# Fitting a nanobody around a phenylalanine

A phenylalanine sat at the heart of this binding site, its ring presented by a loop beside a helix rich in acidic residues. The target was a type III secretion protein from Pseudomonas tolaasii, possibly just one domain of it, and the binder was a 121-residue nanobody. All structures and outcomes here came from computation, with nothing measured experimentally.

Target sequence: MNDALAWARWWAFPWLTAHADWGRFSPETLYRSHHVSASAMLGISPCLAPPLSTAVLRLTQVSEQALDRALTLVDYISHNTAASFLPEDEQLWCRRFSKALPPNTLPLYDDAALHLLRLWVEPATWQRLRLRFARQRVLDLEKNERFFHDTHIRLDTLWQAVVWRITTLPTNGTPTDSNSLDTDDVMPSKT

Starting nanobody: EVQLVESGGGLVQPGGSLRLSCAASGRTSSIIRYGWFRQAPGKGRELVASIRADEPITYYPDSVEGRFTISRDNAKRMVYLQMNSLRAEDTAVYYCAALVKLPGGREREYWGQGTQVTVSS

Here is the predicted structure of the unmutated complex.
């Protein structure tokens, strides 16, 4: 119930959680009386909110640090890169998860994890979610063509698992798991 | 190719502070992330701080959160680790590392030689 309201609010006013680079469109000046102008300036097409995606909603709510962590996990799982720049327990989790998915053969772009995020969500969702990232980073990404591959089942499994991990094991708290082999964290329960 | 040289290690008392420096040279324009790692005797190497090269987005594990601060100066090609409120368990060799984006979208890690930090009463 709180999630349904948060989803509707975010869908209507995505600039309220925007990265600072979008700051010419200050939330205070755009929030109340200029919704159509704000949407147009931010490249957002009006449309009805789709059904709640809990995973996407969490990505709109987490800190910039947690969002970067999510992208780092996706990079490791999908392309086996940056392994040592993750804590050892995260590396182990990603490696086990990567064995459960076939290797991706997508051409690598700069910012590959962000590209995979864009491919995962619908275009209208992307128009709003991209505001969480630096504006020039988004513009550079969008120069690349969207791919239409038979990978979206894999992408949903990937992003659901990553969002579960970053929201269940927060970076600011003491980890609840020891650095032992704990396989219960490899796969989320049925999602 | 990227080269990294750490400095600033030494002996310090518990509760003290120390600032590590890392000079990066070579093809530094391809660096996407810097990190500081440490390795205590008989233990694996662990990440203690990282920072994106393009934004001031940082990461710290809980063991050092609030005590350690990573920063960078891209113009001078320097990375720093400010360590405050040092404890005996912080005793380790500290390594600077850089993550580099290669052609074809691959990534490669470059490492410094390490600098010893000893926290002893």
């Amino acid at each position: 119930m709180n999630d349904a309201l948060a989803w509707a609010r975010w869908w209507a006013f995505p600039w309220l959680t925007a990265h600072a680079d979008w700051g010419r469109f200050s939330p205070e000046t755009l929030y109340r009386s200029h919704h159509v102008s704000a949407s147009a300036m931010l490249g957002i097409s009006p449309c009805l909110a789709p059904p709640l995606s809990t995973a996407v909603l969490r990505l709109t709510q987490v800190s910039e640090q947690a969002l970067d962590r999510a992208l780092t996990l996706v990079d490791y799982i999908s392309h086996n890169t940056a392994a040592s720049f993750l804590p050892e327990d995260e590396q182990l989790w990603c490696r086990r998860f990567s064995k459960a998915l076939p290797p991706n053969t997508l051409p690598l772009y700069d910012d590959a994890a962000l590209h995979l995020l864009r491919l995962w969500v619908e275009p209208a969702t992307w128009q709003r979610l991209r505001l969480r990232f630096a504006r020039q980073r988004v513009l550079d990404l969008e120069k690349n063509e969207r791919f239409f591959h038979d990978t979206h089942i894999r992408l949903d499994t990937l992003w659901q698992a990553v969002v579960w991990r970053i929201t269940t094991l927060p970076t600011n708290g003491t980890p609840t798991d020891s650095n032992s082999l704990d396989t219960d964290d490899v796969m989320p329960s049925k999602t | 190719e990227v080269q990294l040289v750490e400095s600033g290690g030494g002996l310090v008392q518990p509760g003290g502070s120390l600032r590590l420096s890392c000079a990066a040279s070579g093809r530094t324009s391809s660096i996407i992330r810097y990190g500081w790692f440490r390795q205590a005797p008989g233990k694996g190497r662990e990440l203690v701080a990282s920072i994106r090269a393009d934004e001031p987005i940082t990461y710290y594990p809980d063991s050092v959160e609030g005590r350690f601060t990573i920063s960078r100066d891209n113009a001078k090609r320097m990375v720093y680790l400010q360590m405050n409120s040092l404890r005996a368990e912080d005793t380790a060799v500290y390594y600077c590392a850089a993550l580099v984006k290669l052609p074809g979208g691959r990534e490669r890690e470059y490492w410094g030689q390490g600098t010893q930090v000893t926290v002893s009463s």

Residues are numbered sequentially along each chain, without an antibody numbering scheme, and every mutation was in the binder.

At the start, the binder's Arg33, Phe37, Leu47, Ser50, Ala97 and Leu99 surrounded that phenylalanine, the target's Phe85. Binder Arg33 and Arg52 formed salt bridges with the target's Asp68.

## Round 1

Three mutations came together: Tyr34 to Met in CDR1, and Arg106 to Pro and Glu107 to Lys in CDR3. Tyr34 had grazed the target's Phe85, and Arg106 had no lasting contact. Glu107 had hydrogen-bonded to the target's Thr81 while lying near the similarly charged Asp75.

The result was a predicted gain, and all three were kept. Lys107 formed a salt bridge with Asp75, while Met34 and Pro106 contacted no more than their predecessors had. Turning repulsion into attraction was the likeliest explanation, though no mutation was tested alone.

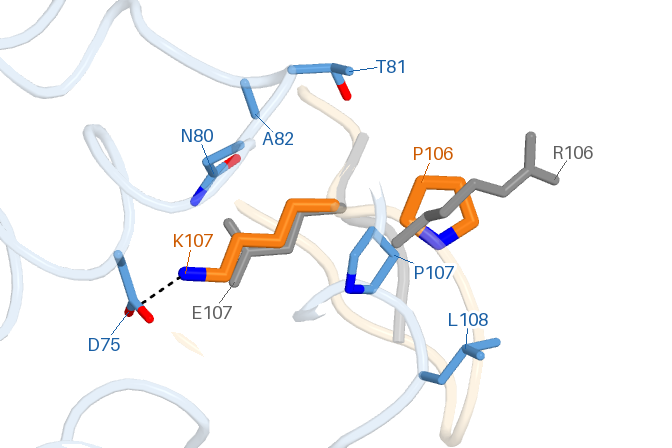
Glu107 to Lys and Arg106 to Pro near the target's Asp75 and Thr81, with old side chains gray, new ones orange and target residues blue. Here and below, any dashes link polar atoms that lie close in one sampled model; the description keeps to bonds found in a majority of the models.

## Round 2

In CDR2, Arg52 was changed to Ser. The arginine had packed against the target's Asp68 and paired with its charge, despite the positive target residue Arg137 nearby.

A large predicted loss followed, and no reliable binding pose emerged. Serine is short and neutral, so it probably sacrificed both the packing and the salt bridge.

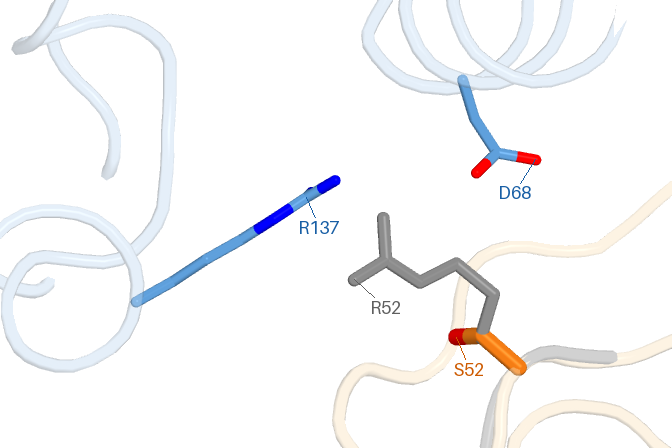
Arg52 to Ser, overlaid on the earlier pose, with the target's Asp68 and Arg137.

## Round 3

Glu55 to Asp in CDR2 accompanied Lys107 to Arg. Glu55 had packed against and hydrogen-bonded to the target's His19, near the acidic Glu64, while Lys107 had paired with Asp75.

These conservative swaps brought a predicted loss. Both new residues kept the favorable interactions, so the contacts did not explain it.

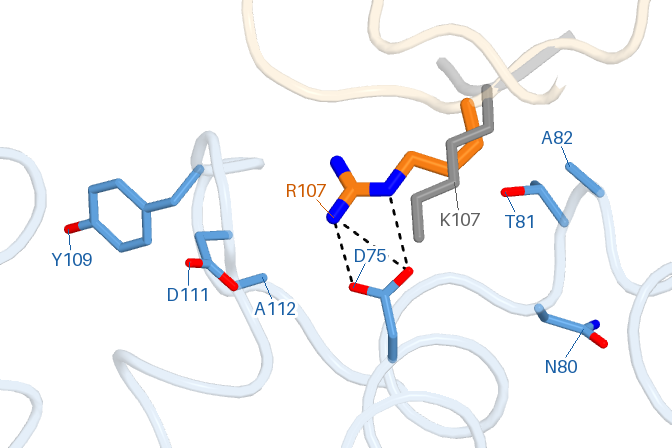
Lys107 to Arg beside the target's Asp75, Asn80 and Thr81.

## Round 4

CDR3 received Gly104 to Phe and Gly105 to Ala. Gly104 had brushed the target's Leu108 and Asp110, and Gly105 had no consistent partner.

With a predicted gain, this became the best design so far. Phe104 made a backbone-to-backbone hydrogen bond with the target's Leu108, and Ala105 lightly touched target Pro107 and Leu108. Replacing two flexible glycines may have steadied the loop.

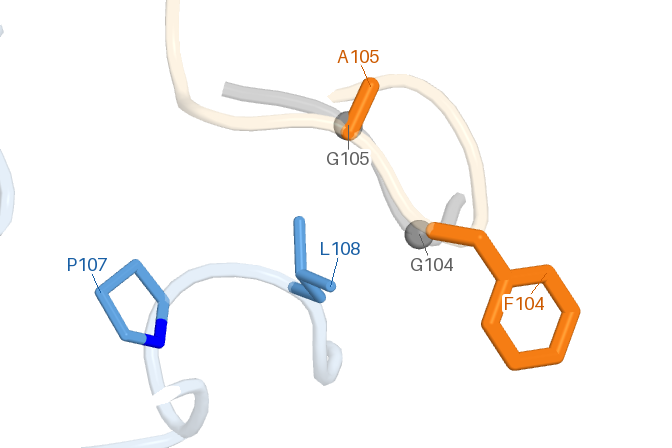
Gly104 to Phe and Gly105 to Ala next to the target's Pro107 and Leu108.

## Round 5

Ile32, a CDR1 residue without steady target contact, was mutated to Tyr.

This produced a predicted gain and was carried forward. Tyr32 only skimmed the target's Asp68 and Arg137, but contacts shifted in CDR3. Binder Pro106 now packed against target Asn80, and binder Lys107 made backbone hydrogen bonds with Asn80 and Ala82. Meanwhile, binder Lys101 and Phe104 lost their bonds to the target's Leu108, and Lys101 also lost a salt bridge with Asp110. The benefit may therefore have been indirect, through a reseated CDR3.

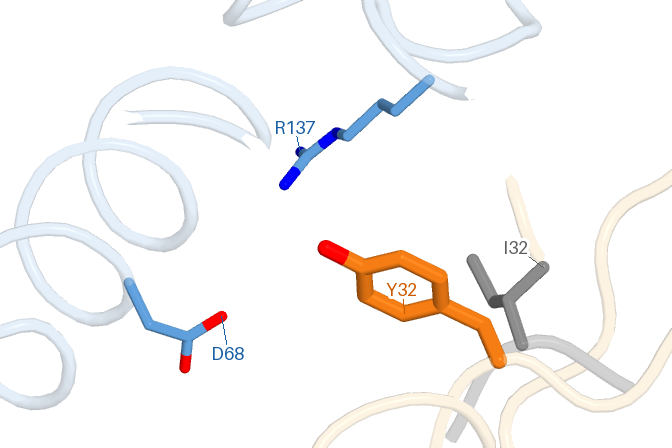
Ile32 to Tyr near the target's Asp68 and Arg137.

## Round 6

Leu99, which packed against the target's Phe85 from CDR3, became Phe.

The predicted loss was large, leaving no trustworthy pose. Two aromatic rings can pack well, but this pocket probably lacked room for another.

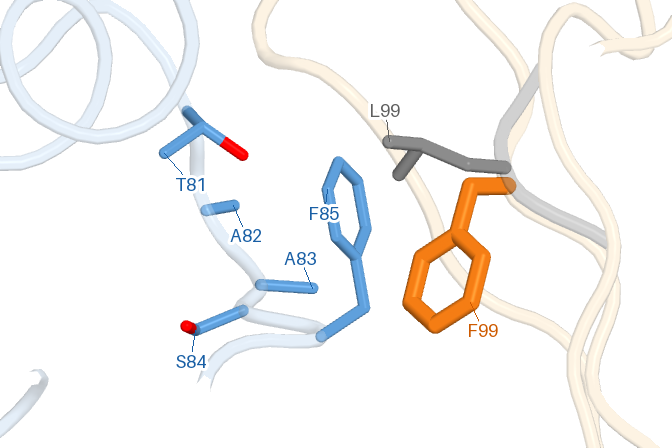
Leu99 to Phe beside target residues Thr81 through Phe85.

## Round 7

The next mutation was Ile57 to Gln in CDR2. The isoleucine had rested on the target's helix at Glu64, Gln65 and Asp68.

It caused a large predicted loss, and the binder could not be placed with confidence. Polar residues have nonpolar stems, which isoleucine likely covered better than flexible, polar glutamine could.

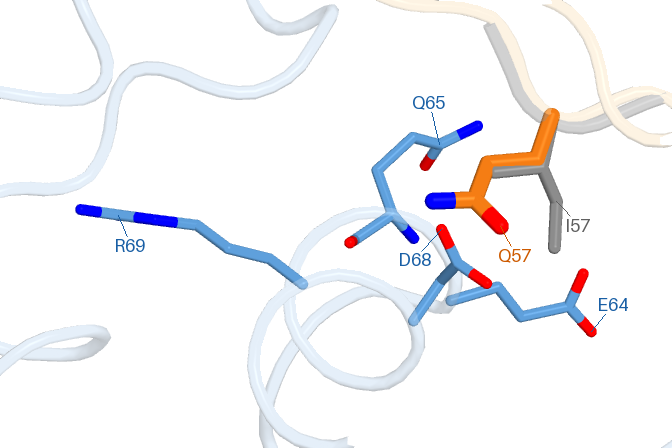
Ile57 to Gln, overlaid on the earlier pose, with the target's Glu64, Gln65 and Asp68.

## Round 8

Phe104, by now only glancing off the target's Tyr109, was changed to Ala.

Here the model showed a large predicted loss. Ala104 made no steady contact. Binder Lys107 lost its salt bridge with target Asp75, which passed to binder Arg108, and both Pro106 and Lys107 let go of target Asn80. The phenylalanine may have mattered mainly for the shape of CDR3.

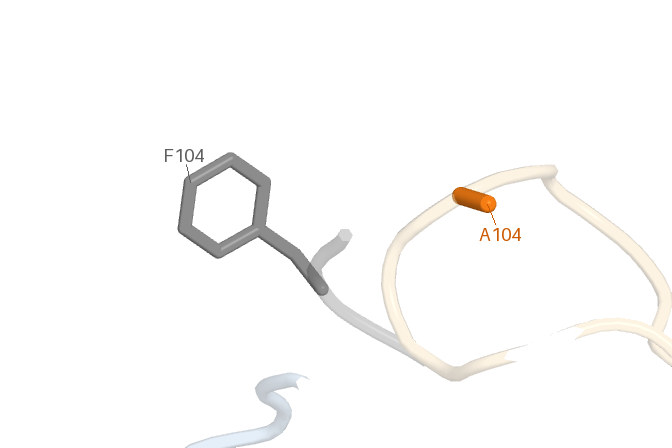
Phe104 to Ala, with the old binder overlaid on the new pose and no target residue close enough to draw.

## Round 9

Arg52 to Glu reversed the charge of a residue that paired with the target's Asp68 and lay near Arg137.

The reversal gave a large predicted loss and no dependable pose. Any attraction to Arg137 apparently failed to make up for losing the salt bridge and placing an acid by Asp68.

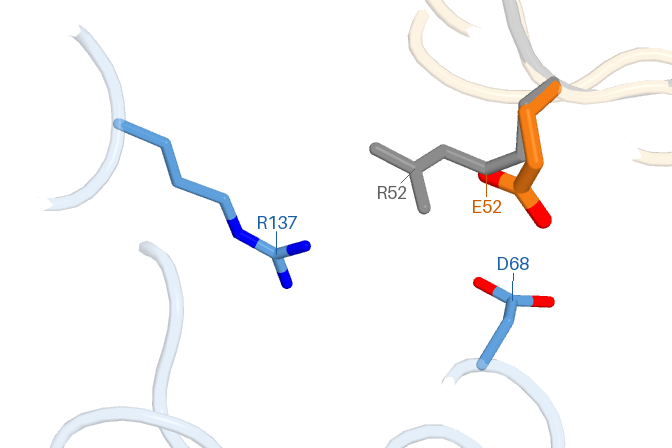
Arg52 to Glu, overlaid on the earlier pose, with the target's Asp68 and Arg137.

## Round 10

Ala98 to Val and Pro106 to Leu both altered CDR3. Ala98 had just reached the target's Phe85, while Pro106 had nestled against target His79, Asn80 and Tyr109.

Together they gave a predicted loss. Val98 still grazed Phe85, but Leu106 had no stable contact, and neighboring Lys107 lost its backbone bonds to the target. Proline's rigid ring may have held this turn in place, although the valine could share the blame.

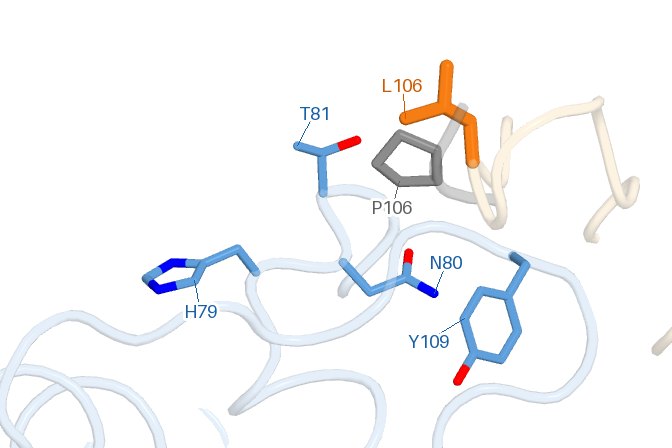
Pro106 to Leu near the target's His79, Asn80 and Tyr109.

## Round 11

Tyr59 to Leu in CDR2 was paired with Glu109 to Gln in CDR3. Tyr59 had packed on the target's Pro87. Glu109 had touched target Ala82 and hydrogen-bonded to Ser84.

No convincing pose survived, and the predicted loss was large. Removing an aromatic face from the proline or weakening the hydrogen bond could each have contributed.

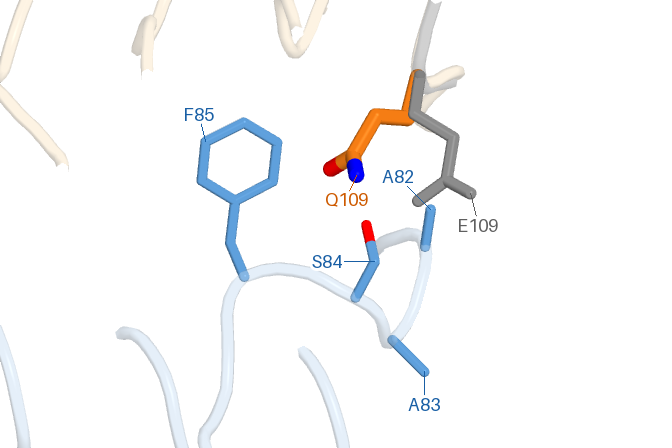
Glu109 to Gln, overlaid on the earlier pose, with target residues Ala82 through Phe85.

## Round 12

This round combined Phe104 to Tyr, Pro106 to Leu and Glu109 to Lys. The original residues had, respectively, brushed the target's Tyr109, packed against His79, Asn80 and Tyr109, and hydrogen-bonded to Ser84.

The trio brought a large predicted loss, with the pose left uncertain. Lysine cannot accept a hydrogen bond as glutamate does, and the proline was gone again, but the effects could not be separated.

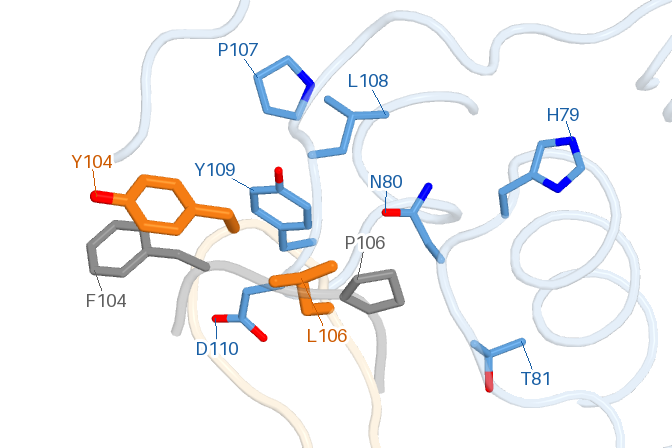
Phe104 to Tyr and Pro106 to Leu, overlaid on the earlier pose, near the target's His79, Asn80 and Tyr109.

## Round 13

Phe104 to Thr came with Lys107 to Gly. Phe104 had lightly touched the target's Tyr109, while Lys107 had engaged Asp75, Asn80, Thr81 and Ala82.

Another large predicted loss resulted. Both replacements merely skimmed the target, and binder Pro106 left Asn80. Glycine cannot form the salt bridge, and its flexibility may have loosened the backbone bonds too.

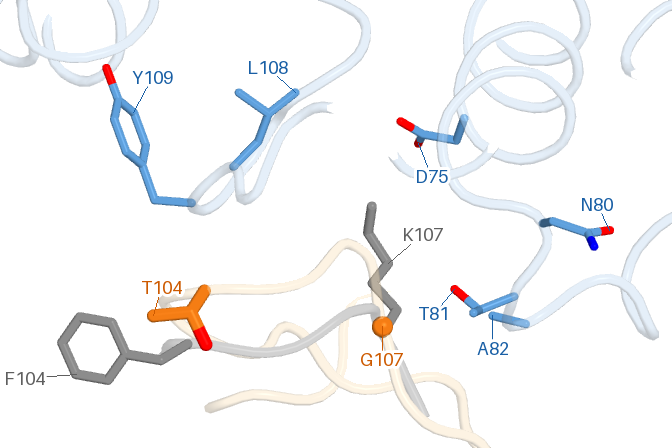
Lys107 to Gly and Phe104 to Thr, with the target's Asp75, Asn80, Thr81 and Leu108.

## Round 14

Arg52 to Gln and Ile57 to Gly changed two CDR2 residues that packed on the target's Asp68. Arg52 also paired with its charge, and Ile57 extended to Glu64 and Gln65.

The predicted loss was large, with no credible pose. Removing both charge and bulk probably undid the grip on the helix.

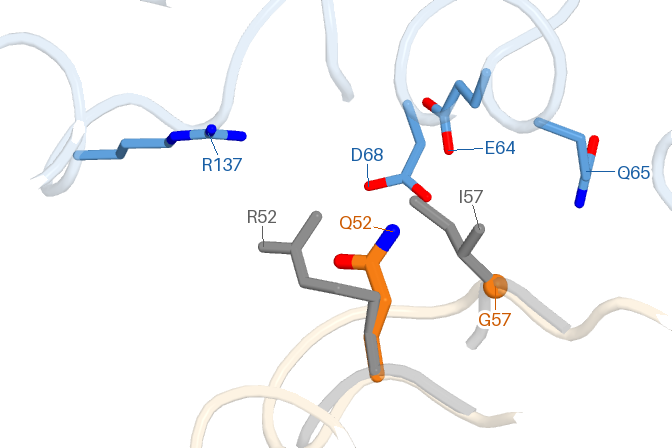
Arg52 to Gln and Ile57 to Gly, overlaid on the earlier pose, with the target's Glu64, Gln65 and Asp68.

## Round 15

Gly35 to Phe in CDR1 joined Leu99 to Val. Gly35 had just reached the target's Phe85, and Leu99 had packed against it.

This pair also suffered a large predicted loss and yielded no reliable pose. The added ring may have taken up space that Phe85 needed, while the shorter valine may have left a gap.

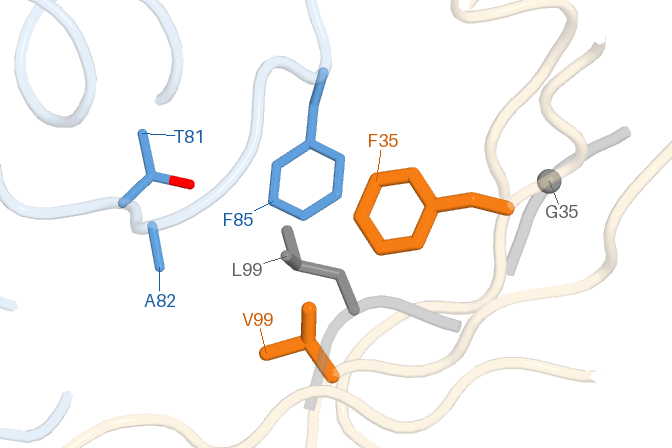
Leu99 to Val and Gly35 to Phe around the target's Phe85.

## Round 16

Arg52 to Thr and Ile57 to Val replaced the arginine paired with the target's Asp68 and the isoleucine lying across Glu64, Gln65 and Asp68.

The outcome was a large predicted loss, again without a secure pose. Given the earlier results, losing the arginine could have been enough, so valine's own effect remained unknown.

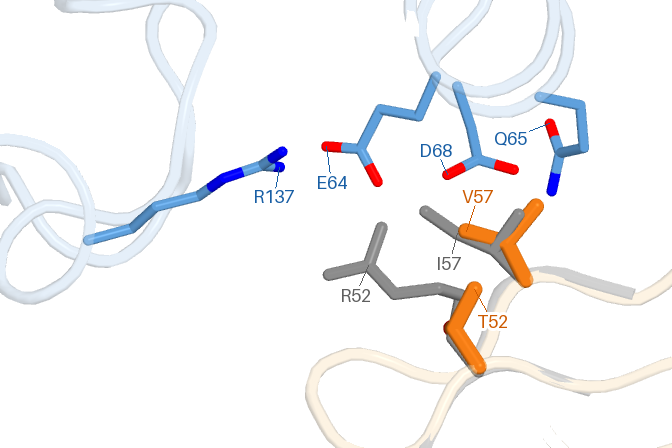
Ile57 to Val and Arg52 to Thr, overlaid on the earlier pose, with the target's Glu64, Gln65 and Asp68.

## What this target wants

The best design overall came from round 5, carrying Tyr32, Met34, Phe104, Ala105, Pro106 and Lys107. It showed a large predicted gain over the start, and its interface was modelled with confidence.

Final nanobody: EVQLVESGGGLVQPGGSLRLSCAASGRTSSIYRMGWFRQAPGKGRELVASIRADEPITYYPDSVEGRFTISRDNAKRMVYLQMNSLRAEDTAVYYCAALVKLPFAPKREYWGQGTQVTVSS

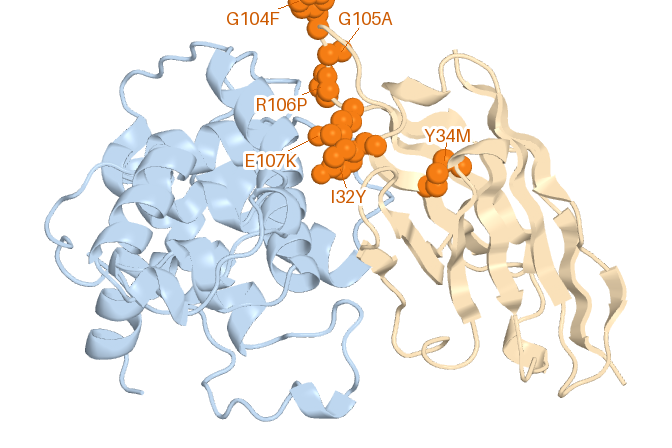
The final complex, with the target pale blue, the binder pale orange and side chains that differ from the start as orange spheres.

The predictions favored a snug, largely nonpolar pocket for the target's Phe85, with leucine at binder position 99. Along the target's acidic helix, they favored arginine at binder position 52 for Asp68, isoleucine at 57 for packing and lysine at 107 for Asp75. Binder Arg33 also paired with Asp68 but was never varied.

Binder Tyr32 and Phe104 were favored despite little direct contact, perhaps because they helped seat Pro106 and Lys107 against the target's loop around Asn80. Binder Tyr59 on Pro87 and Glu109 on Ser84 looked worth keeping, though neither was tested alone.

The predictions argued against crowding Phe85, placing acids opposite Asp68 or Asp75, and trimming a CDR3 side chain just because it hardly touched the target.